# Reading a nanobody interface, one round at a time

Our target was the toxin component of a toxin-antitoxin system from Actinomycetes: MQIYVLPRVHERHPDLSDEDVLTAFASVMTDARRDNDTWICIGLDGRGRNVEMVYRQLGDRVLIYHAMTPPTKKIKHEIERIRRNA

Our starting nanobody was: DVQLVESGGGLVQAGGSLRLSCAASGFTVGDARMYWGRQAPGKGREWVSDIRAGSGRAYYASSVKGRFTISRDNAKNTLYLQMNNLKPEDTALYYCVKGEVRGYVVSRVWGQGTQVTVSS

The two are predicted to dock like this:
């Protein structure tokens, strides 16, 4: 799965490198689909931080346009809500 | 071909212990990032514990920290999860996962899982 991390991720959260984001994406254990192509998820990076991510699934490619640590309560509740109603 | 086969699950009373095994083939377990996940009936999958390639540094979900220990034996090419002081909420299908990052390519390989049931 080819991953693209948008520059805005680093601009907004300079403490997250591409390696940190890709590492967290490799260990995603909880996720939810917001809409047709948009997903939200939480993974674990190489320094043991929980990282929230928002991405678009575009065929066999993934575009990550938001990542931050620690995850917000809002994103955690959103994932739980979507999974409960699925 | 990469394969992961979990074993060691079963029925145990609360406060008890189990050790799960994940036999790996097609790669060297010490060279890979490995983790345990679990899925309780009717719930989503939950990350439990992670062990890093090379260093073997371990990380734990807050719900299991202090009770569970992840480890590996490179000679047997096997990943372990020692579970102590088990609680009914630990009841789940436990599975091991190989996560891989190569450049900007991410892949995951899953085992089929082993059932752990904790009775009160």
């Amino acid at each position: 799965m080819q991953i693209y991390v948008l520059p805005r991720v680093h601009e907004r959260h300079p403490d997250l490198s591409d390696e940190d984001v890709l590492t967290a994406f490799a260990s995603v254990m909880t996720d939810a689909r917001r809409d047709n192509d948009t997903w939200i998820c939480i993974g674990l990076d190489g320094r043991g931080r929980n990282v929230e991510m928002v991405y678009r699934q575009l065929g066999d490619r993934v575009l990550i346009y938001h990542a931050m640590t620690p995850p917000t309560k809002k994103i955690k509740h959103e994932i739980e809500r979507i999974r409960r109603n699925a | 071909d990469v394969q992961l086969v979990e074993s060691g699950g079963g029925l145990v009373q609360a406060g008890g212990s189990l050790r799960l095994s994940c036999a790996a083939s097609g790669f060297t377990v010490g060279d890979a990032r490995m983790y345990w996940g679990r899925q309780a009936p009717g719930k989503g999958r939950e990350w439990v514990s992670d062990i890093r390639a090379g260093s073997g540094r371990a990380y734990y979900a807050s719900s299991v920290k202090g009770r569970f220990t992840i480890s590996r034996d490179n000679a047997k090419n096997t990943l372990y999860l020692q579970m102590n002081n088990l609680k009914p909420e630990d009841t789940a299908l436990y599975y091991c996962v190989k996560g891989e990052v190569r450049g900007y390519v991410v892949s995951r390989v899953w085992g089929q899982g082993t059932q752990v049931t904790v009775s009160s």

The site spanned the toxin's first strand (Met1 to Ile3), a helix and loop (Asp18 to Val28), Met29, Leu44 to Gly48, and Arg83. Numbering runs sequentially along each chain, with no antibody scheme.

Every structure and binding effect here was computed, and none was measured. Each round mutated the best design so far, which we'll call the template.

## Round 1

We began with Y104E in CDR3, where the tyrosine's partners were unknown because the starting nanobody could not be placed reliably. The mutation was predicted to weaken binding. The glutamate variant's position was also uncertain, so contacts offered no explanation.

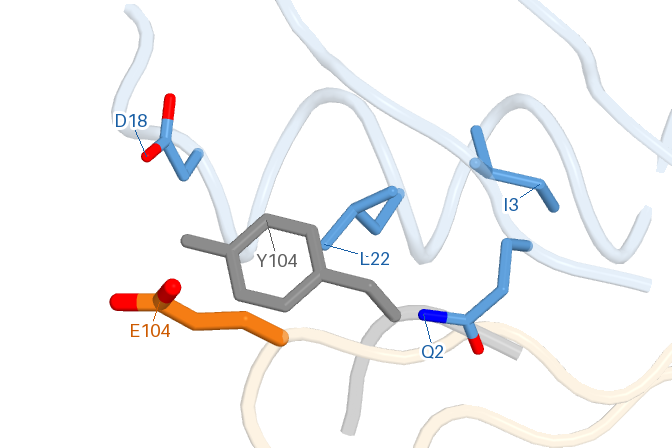
Y104E, with the old side chain gray, the new one orange, and target Gln2, Ile3, Asp18 and Leu22 blue. Only one of the repeated predictions is pictured each time, with dashes for its possible hydrogen bonds; the text follows the consensus of the predictions, so the two can differ.

## Round 2

R52S in CDR2 and R108M in CDR3 replaced two arginines with no established partners. Predicted binding weakened, and no dependable pose emerged to tell us why.

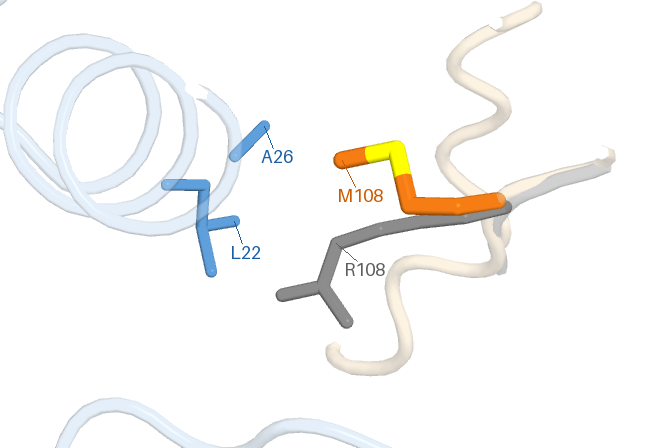
R108M near target Leu22 and Ala26, with the old binder laid onto the new pose.

## Round 3

R52H and R108S exchanged the same arginines for histidine and serine. This pair was also predicted to weaken binding, again without a trustworthy pose. The starting design remained the template.

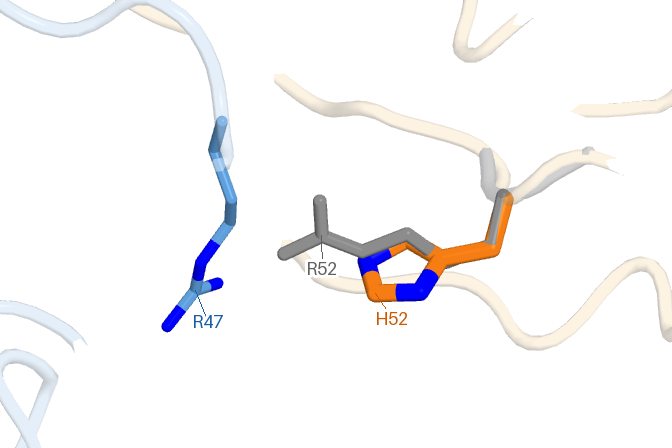
R52H near target Arg47, with the old binder laid onto the new pose.

## Round 4

G99A added a methyl group to a CDR3 glycine whose contacts were unknown. It was predicted to strengthen binding greatly, and the variant became the template. The nanobody now took a well-defined position, with its Ala99 against target Ala26. Plausibly, the methyl filled a small gap while restricting the loop's flexibility.

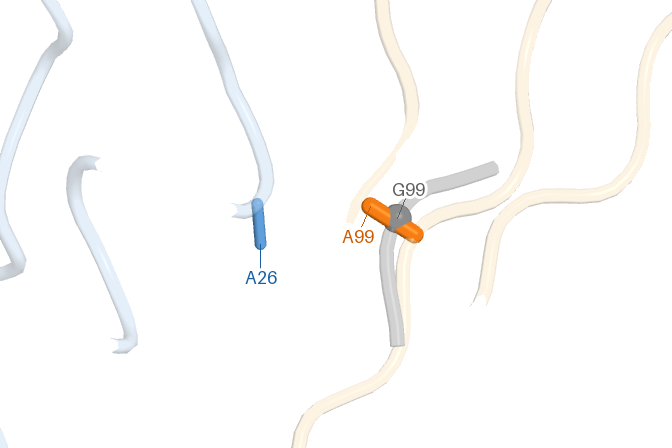
G99A beside target Ala26.

## Round 5

Y104G removed a ring that lay against target Asp18 and Leu22. This tyrosine also hydrogen-bonded to Asp18 and, through its backbone, to target Gln2 and Ile3. Modelled binding weakened sharply. The pose became uncertain, suggesting that a flexible glycine could not hold CDR3 between the toxin's strand and helix.

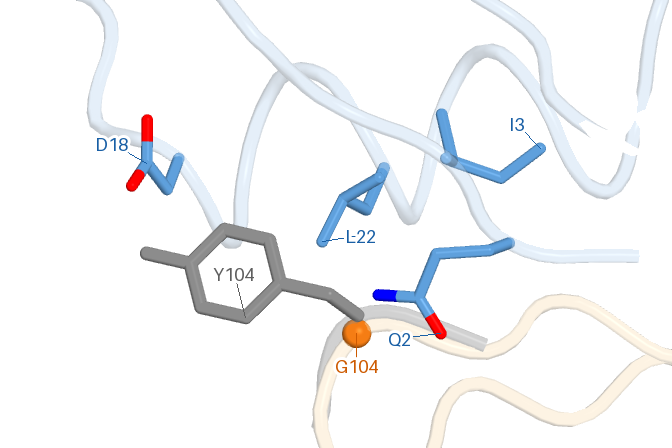
Y104G with target Gln2, Ile3, Asp18 and Leu22.

## Round 6

Next door, G103M replaced a glycine that only grazed target Leu22. The prediction was weaker binding. Methionine made hardly any contact either, and the binder's framework Trp47 lost its hydrogen bond to target Ser27. Nothing local explained the decline.

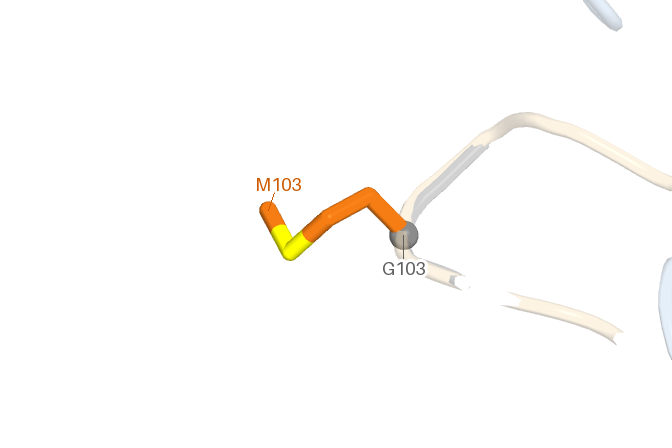
G103M, with no target residue close enough to draw.

## Round 7

In CDR2, D50G removed an aspartate that hydrogen-bonded to target Ser27 and rested on target Leu44. This was predicted to weaken binding considerably. Glycine made no lasting contact, and binder Arg33 lost its hydrogen bonds to the toxin. The acid may have helped orient that arginine, besides holding the serine.

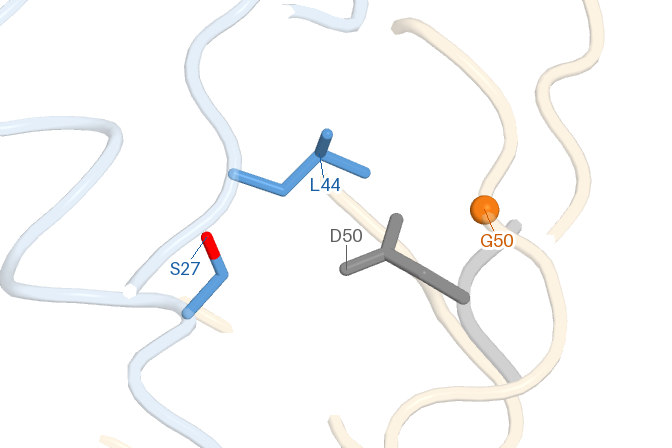
D50G with target Ser27 and Leu44.

## Round 8

R52T came with V106Y. Binder Arg52 had touched target Leu44 and bonded to the backbone of target Asp45. In CDR3, Val106 had paired backbones with target Met1 and nestled among target Ile3, Phe25 and Ala26.

Predicted binding fell steeply, and the pose was no longer reliable. Tyrosine may have overfilled that hydrophobic patch, though the lost arginine could also have mattered.

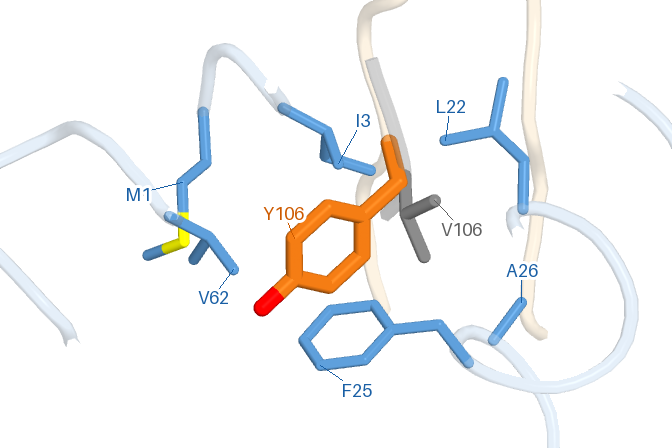
V106Y among target Met1, Ile3, Phe25 and Ala26.

## Round 9

R33K changed the CDR1 arginine that hydrogen-bonded to target Ser27 and the backbones of target Thr23 and Leu44. Lysine was predicted to weaken binding. It touched target Ala26 and kept the serine bond but lost the backbone bonds, while binder Tyr35 and Trp47 lost contacts with Ser27. Apparently, charge alone did not preserve this network.

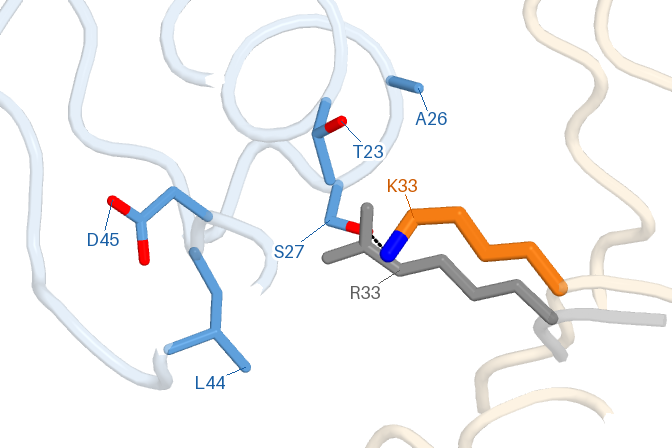
R33K with target Thr23, Ala26, Ser27 and Leu44.

## Round 10

R33S shortened that same arginine, while G103W enlarged the glycine skimming target Leu22. Predicted binding was essentially unchanged, and the template stayed. Neither new residue engaged the toxin much. Target Ser27 lost its bond to binder Trp47 but gained one to binder Arg52, which may have compensated.

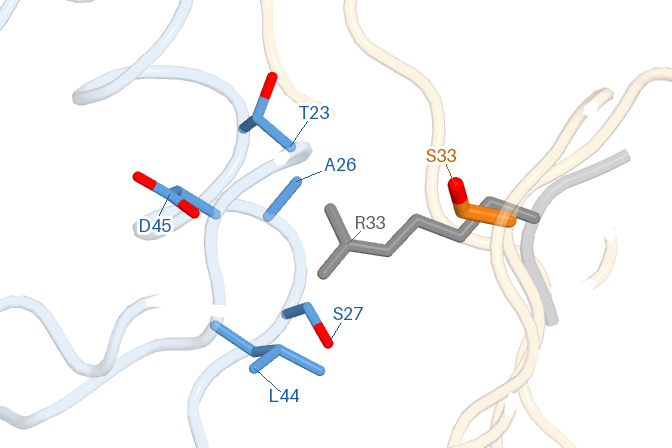
R33S with target Thr23, Ser27 and Leu44.

## Round 11

D50Y replaced the aspartate bonded to target Ser27, and V106I extended the valine on the hydrophobic patch. Together they were predicted to weaken binding markedly.

Binder Ile106 kept the valine's contacts and added target Leu22. Binder Tyr50 still touched target Leu44 but lacked the serine bond, and binder Arg33 lost its hydrogen bonds. The resemblance to D50G pointed toward the missing acid, although neither mutation was tested alone.

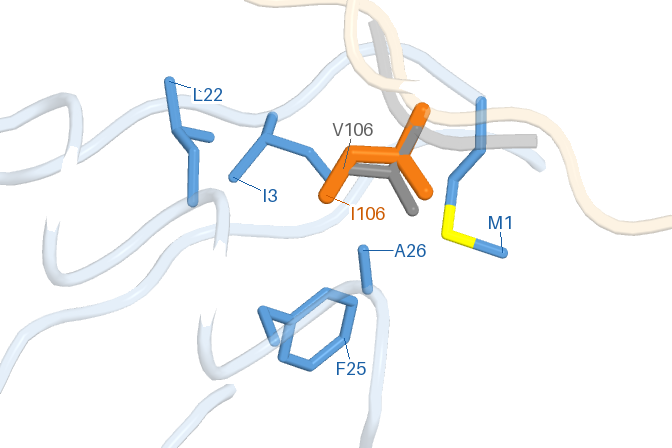
V106I among target Ile3, Leu22, Phe25 and Ala26.

## Round 12

R33W and R108Q replaced two arginines, the first bonded to target Thr23, Ser27 and Leu44, the second to the backbones of target Phe25 and Ala26. Computed binding was much weaker.

The tryptophan lay on target Thr23, Ala26 and Ser27 without hydrogen bonding, and the glutamine kept only the Ala26 bond. Binder Trp47 and Asp50 also lost their bonds to Ser27, so packing probably failed to repay the polar losses.

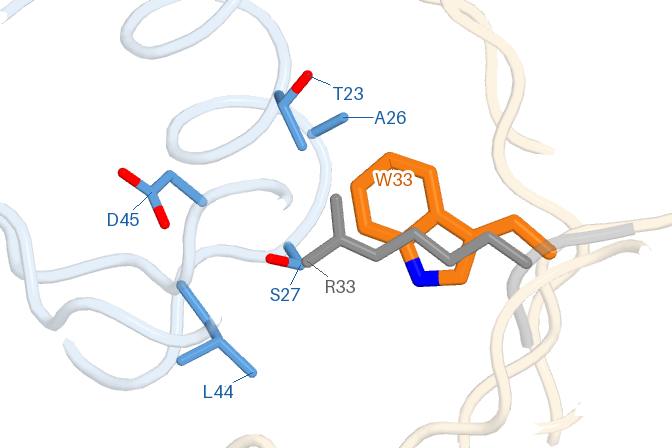
R33W with target Thr23, Ala26 and Ser27.

## Round 13

R108K alone put lysine in place of the arginine bonded to target Phe25 and Ala26. Binding was predicted to hold steady, so the template was kept. Lysine rested on Ala26 without either backbone bond, suggesting that those bonds were dispensable when the positive charge remained.

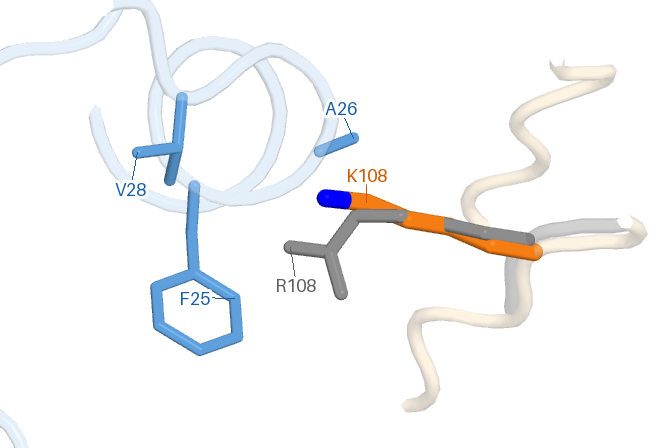
R108K near target Phe25, Ala26 and Val28.

## Round 14

Y59W changed a CDR2 tyrosine lying on target Leu44 and Gly48, and V101I a CDR3 valine touching target Leu22. The pair was predicted to strengthen binding, and both mutations were carried forward.

Tryptophan kept the tyrosine's partners, while isoleucine also reached target Thr23 and Ala26. Binder Arg33 gained packing on Thr23 but lost its bonds to target Ser27 and Leu44. Fuller hydrophobic contact likely helped, though we could not divide the credit.

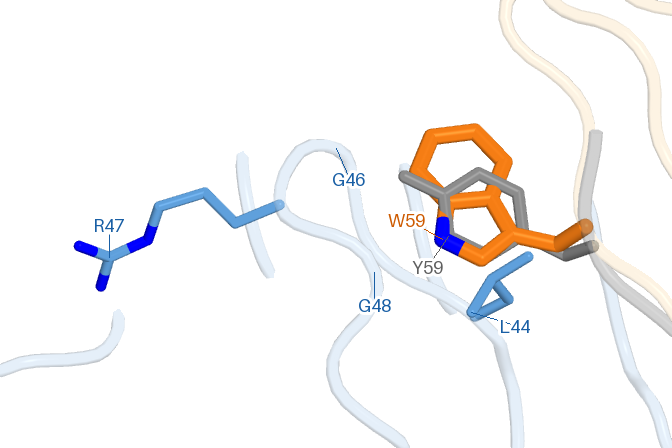
Y59W with target Leu44, Gly46, Arg47 and Gly48.

## Round 15

R33T replaced the arginine on target Thr23 and Ser27, and W59N the tryptophan on target Leu44 and Gly48. Predicted binding weakened substantially. Threonine found no stable partner, asparagine reached only Leu44, and binder Asp50 lost its contacts. Since an earlier variant had tolerated a small residue at binder position 33, the missing ring was a reasonable suspect.

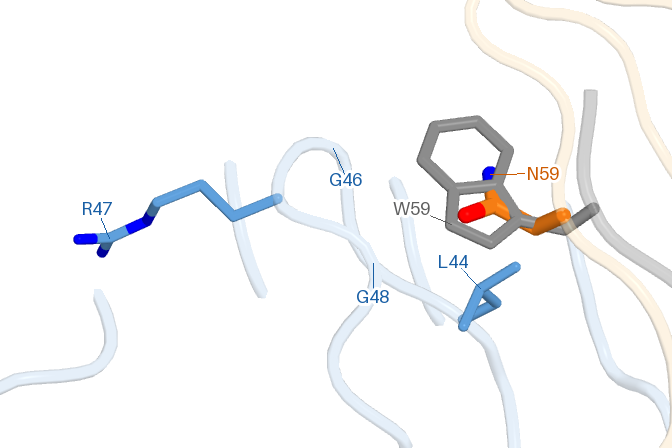
W59N with target Leu44 and Gly48.

## Round 16

D50E lengthened the acid contacting target Ser27 and Leu44, while R108K replaced the arginine then bonded to the backbone of target Phe25. Stronger binding was predicted, and this variant became the template.

Glutamate kept the serine bond but left Leu44, and lysine settled on target Ala26. Perhaps the longer acid met the serine at a better angle. R108K had been neutral alone, but on a different template, so its share remained uncertain.

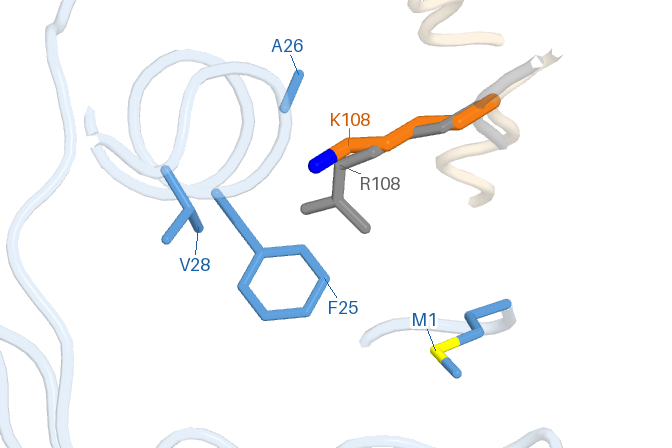
R108K with target Met1, Phe25, Ala26 and Val28.

## Round 17

Y104D and V106L changed the CDR3 residues that paired with the toxin's first strand and leaned on its helix. They were predicted to weaken binding severely.

Leucine retained the valine's contacts. Aspartate bonded to target Gln2 and Ile3 but lost target Asp18 and Leu22, and binder Trp47 lost its backbone pairing with target Met29. Removing the ring and placing an acid near Asp18 were the likelier causes.

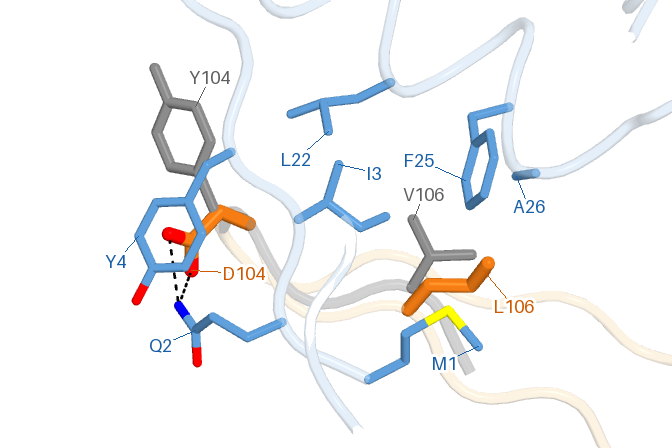
Y104D and V106L with target Met1, Gln2, Ile3, Leu22 and Phe25.

## Round 18

K108D reversed the charge of the lysine resting on target Ala26. Modelled binding dropped a long way, and the nanobody could no longer be placed with confidence. Backbone carbonyls at a helix's end carry partial negative charge, which probably suited lysine or arginine and repelled aspartate.

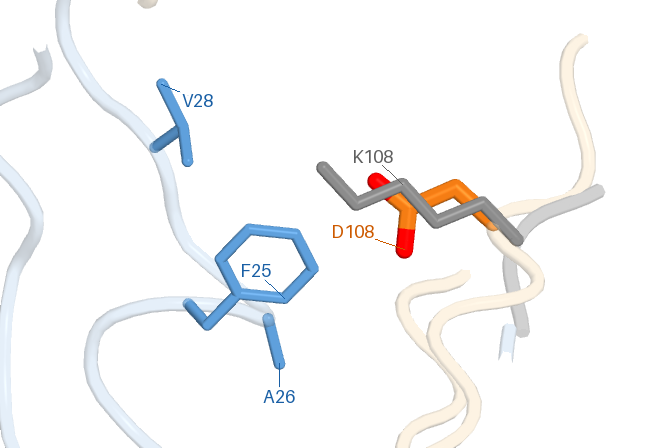
K108D laid onto the earlier design's pose, near target Phe25, Ala26 and Val28.

## What this target wants

The best design came from round 16 and carried D50E, Y59W, G99A, V101I and R108K: DVQLVESGGGLVQAGGSLRLSCAASGFTVGDARMYWGRQAPGKGREWVSEIRAGSGRAWYASSVKGRFTISRDNAKNTLYLQMNNLKPEDTALYYCVKAEIRGYVVSKVWGQGTQVTVSS

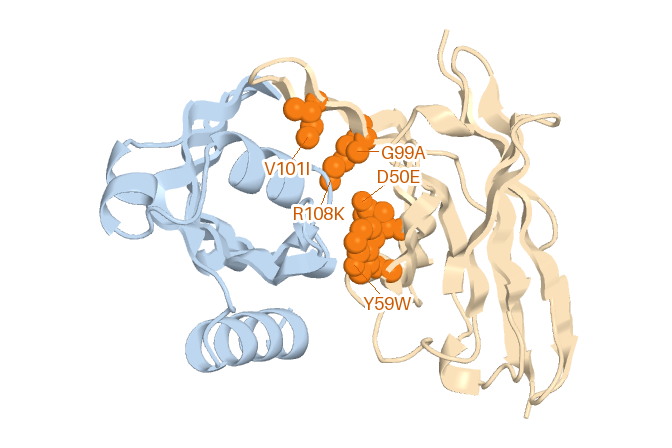
The whole complex, with the target pale blue, the binder pale orange, and side chains that differ from the start as orange spheres.

The predictions favored a CDR3 that paired with the toxin's first strand and covered its helix. On the binder, that meant alanine at 99, tyrosine at 104, branched hydrophobic residues at 101 and 106, and a positive charge at 108.

In CDR2, they favored an acid at 50 for target Ser27, with arginine at 52 and an aromatic ring at 59 beside target Leu44. Binder Arg33 did better than lysine but was replaceable in one pairing. Framework Arg45 and Trp47, never mutated, reached target Arg83 and Met29, respectively.

The predictions argued against glycine at binder positions 50, 99 or 104, methionine at 103, and acids at 104 or 108. A bulky ring at 106 also looked unfavorable, though that evidence came from a double mutant.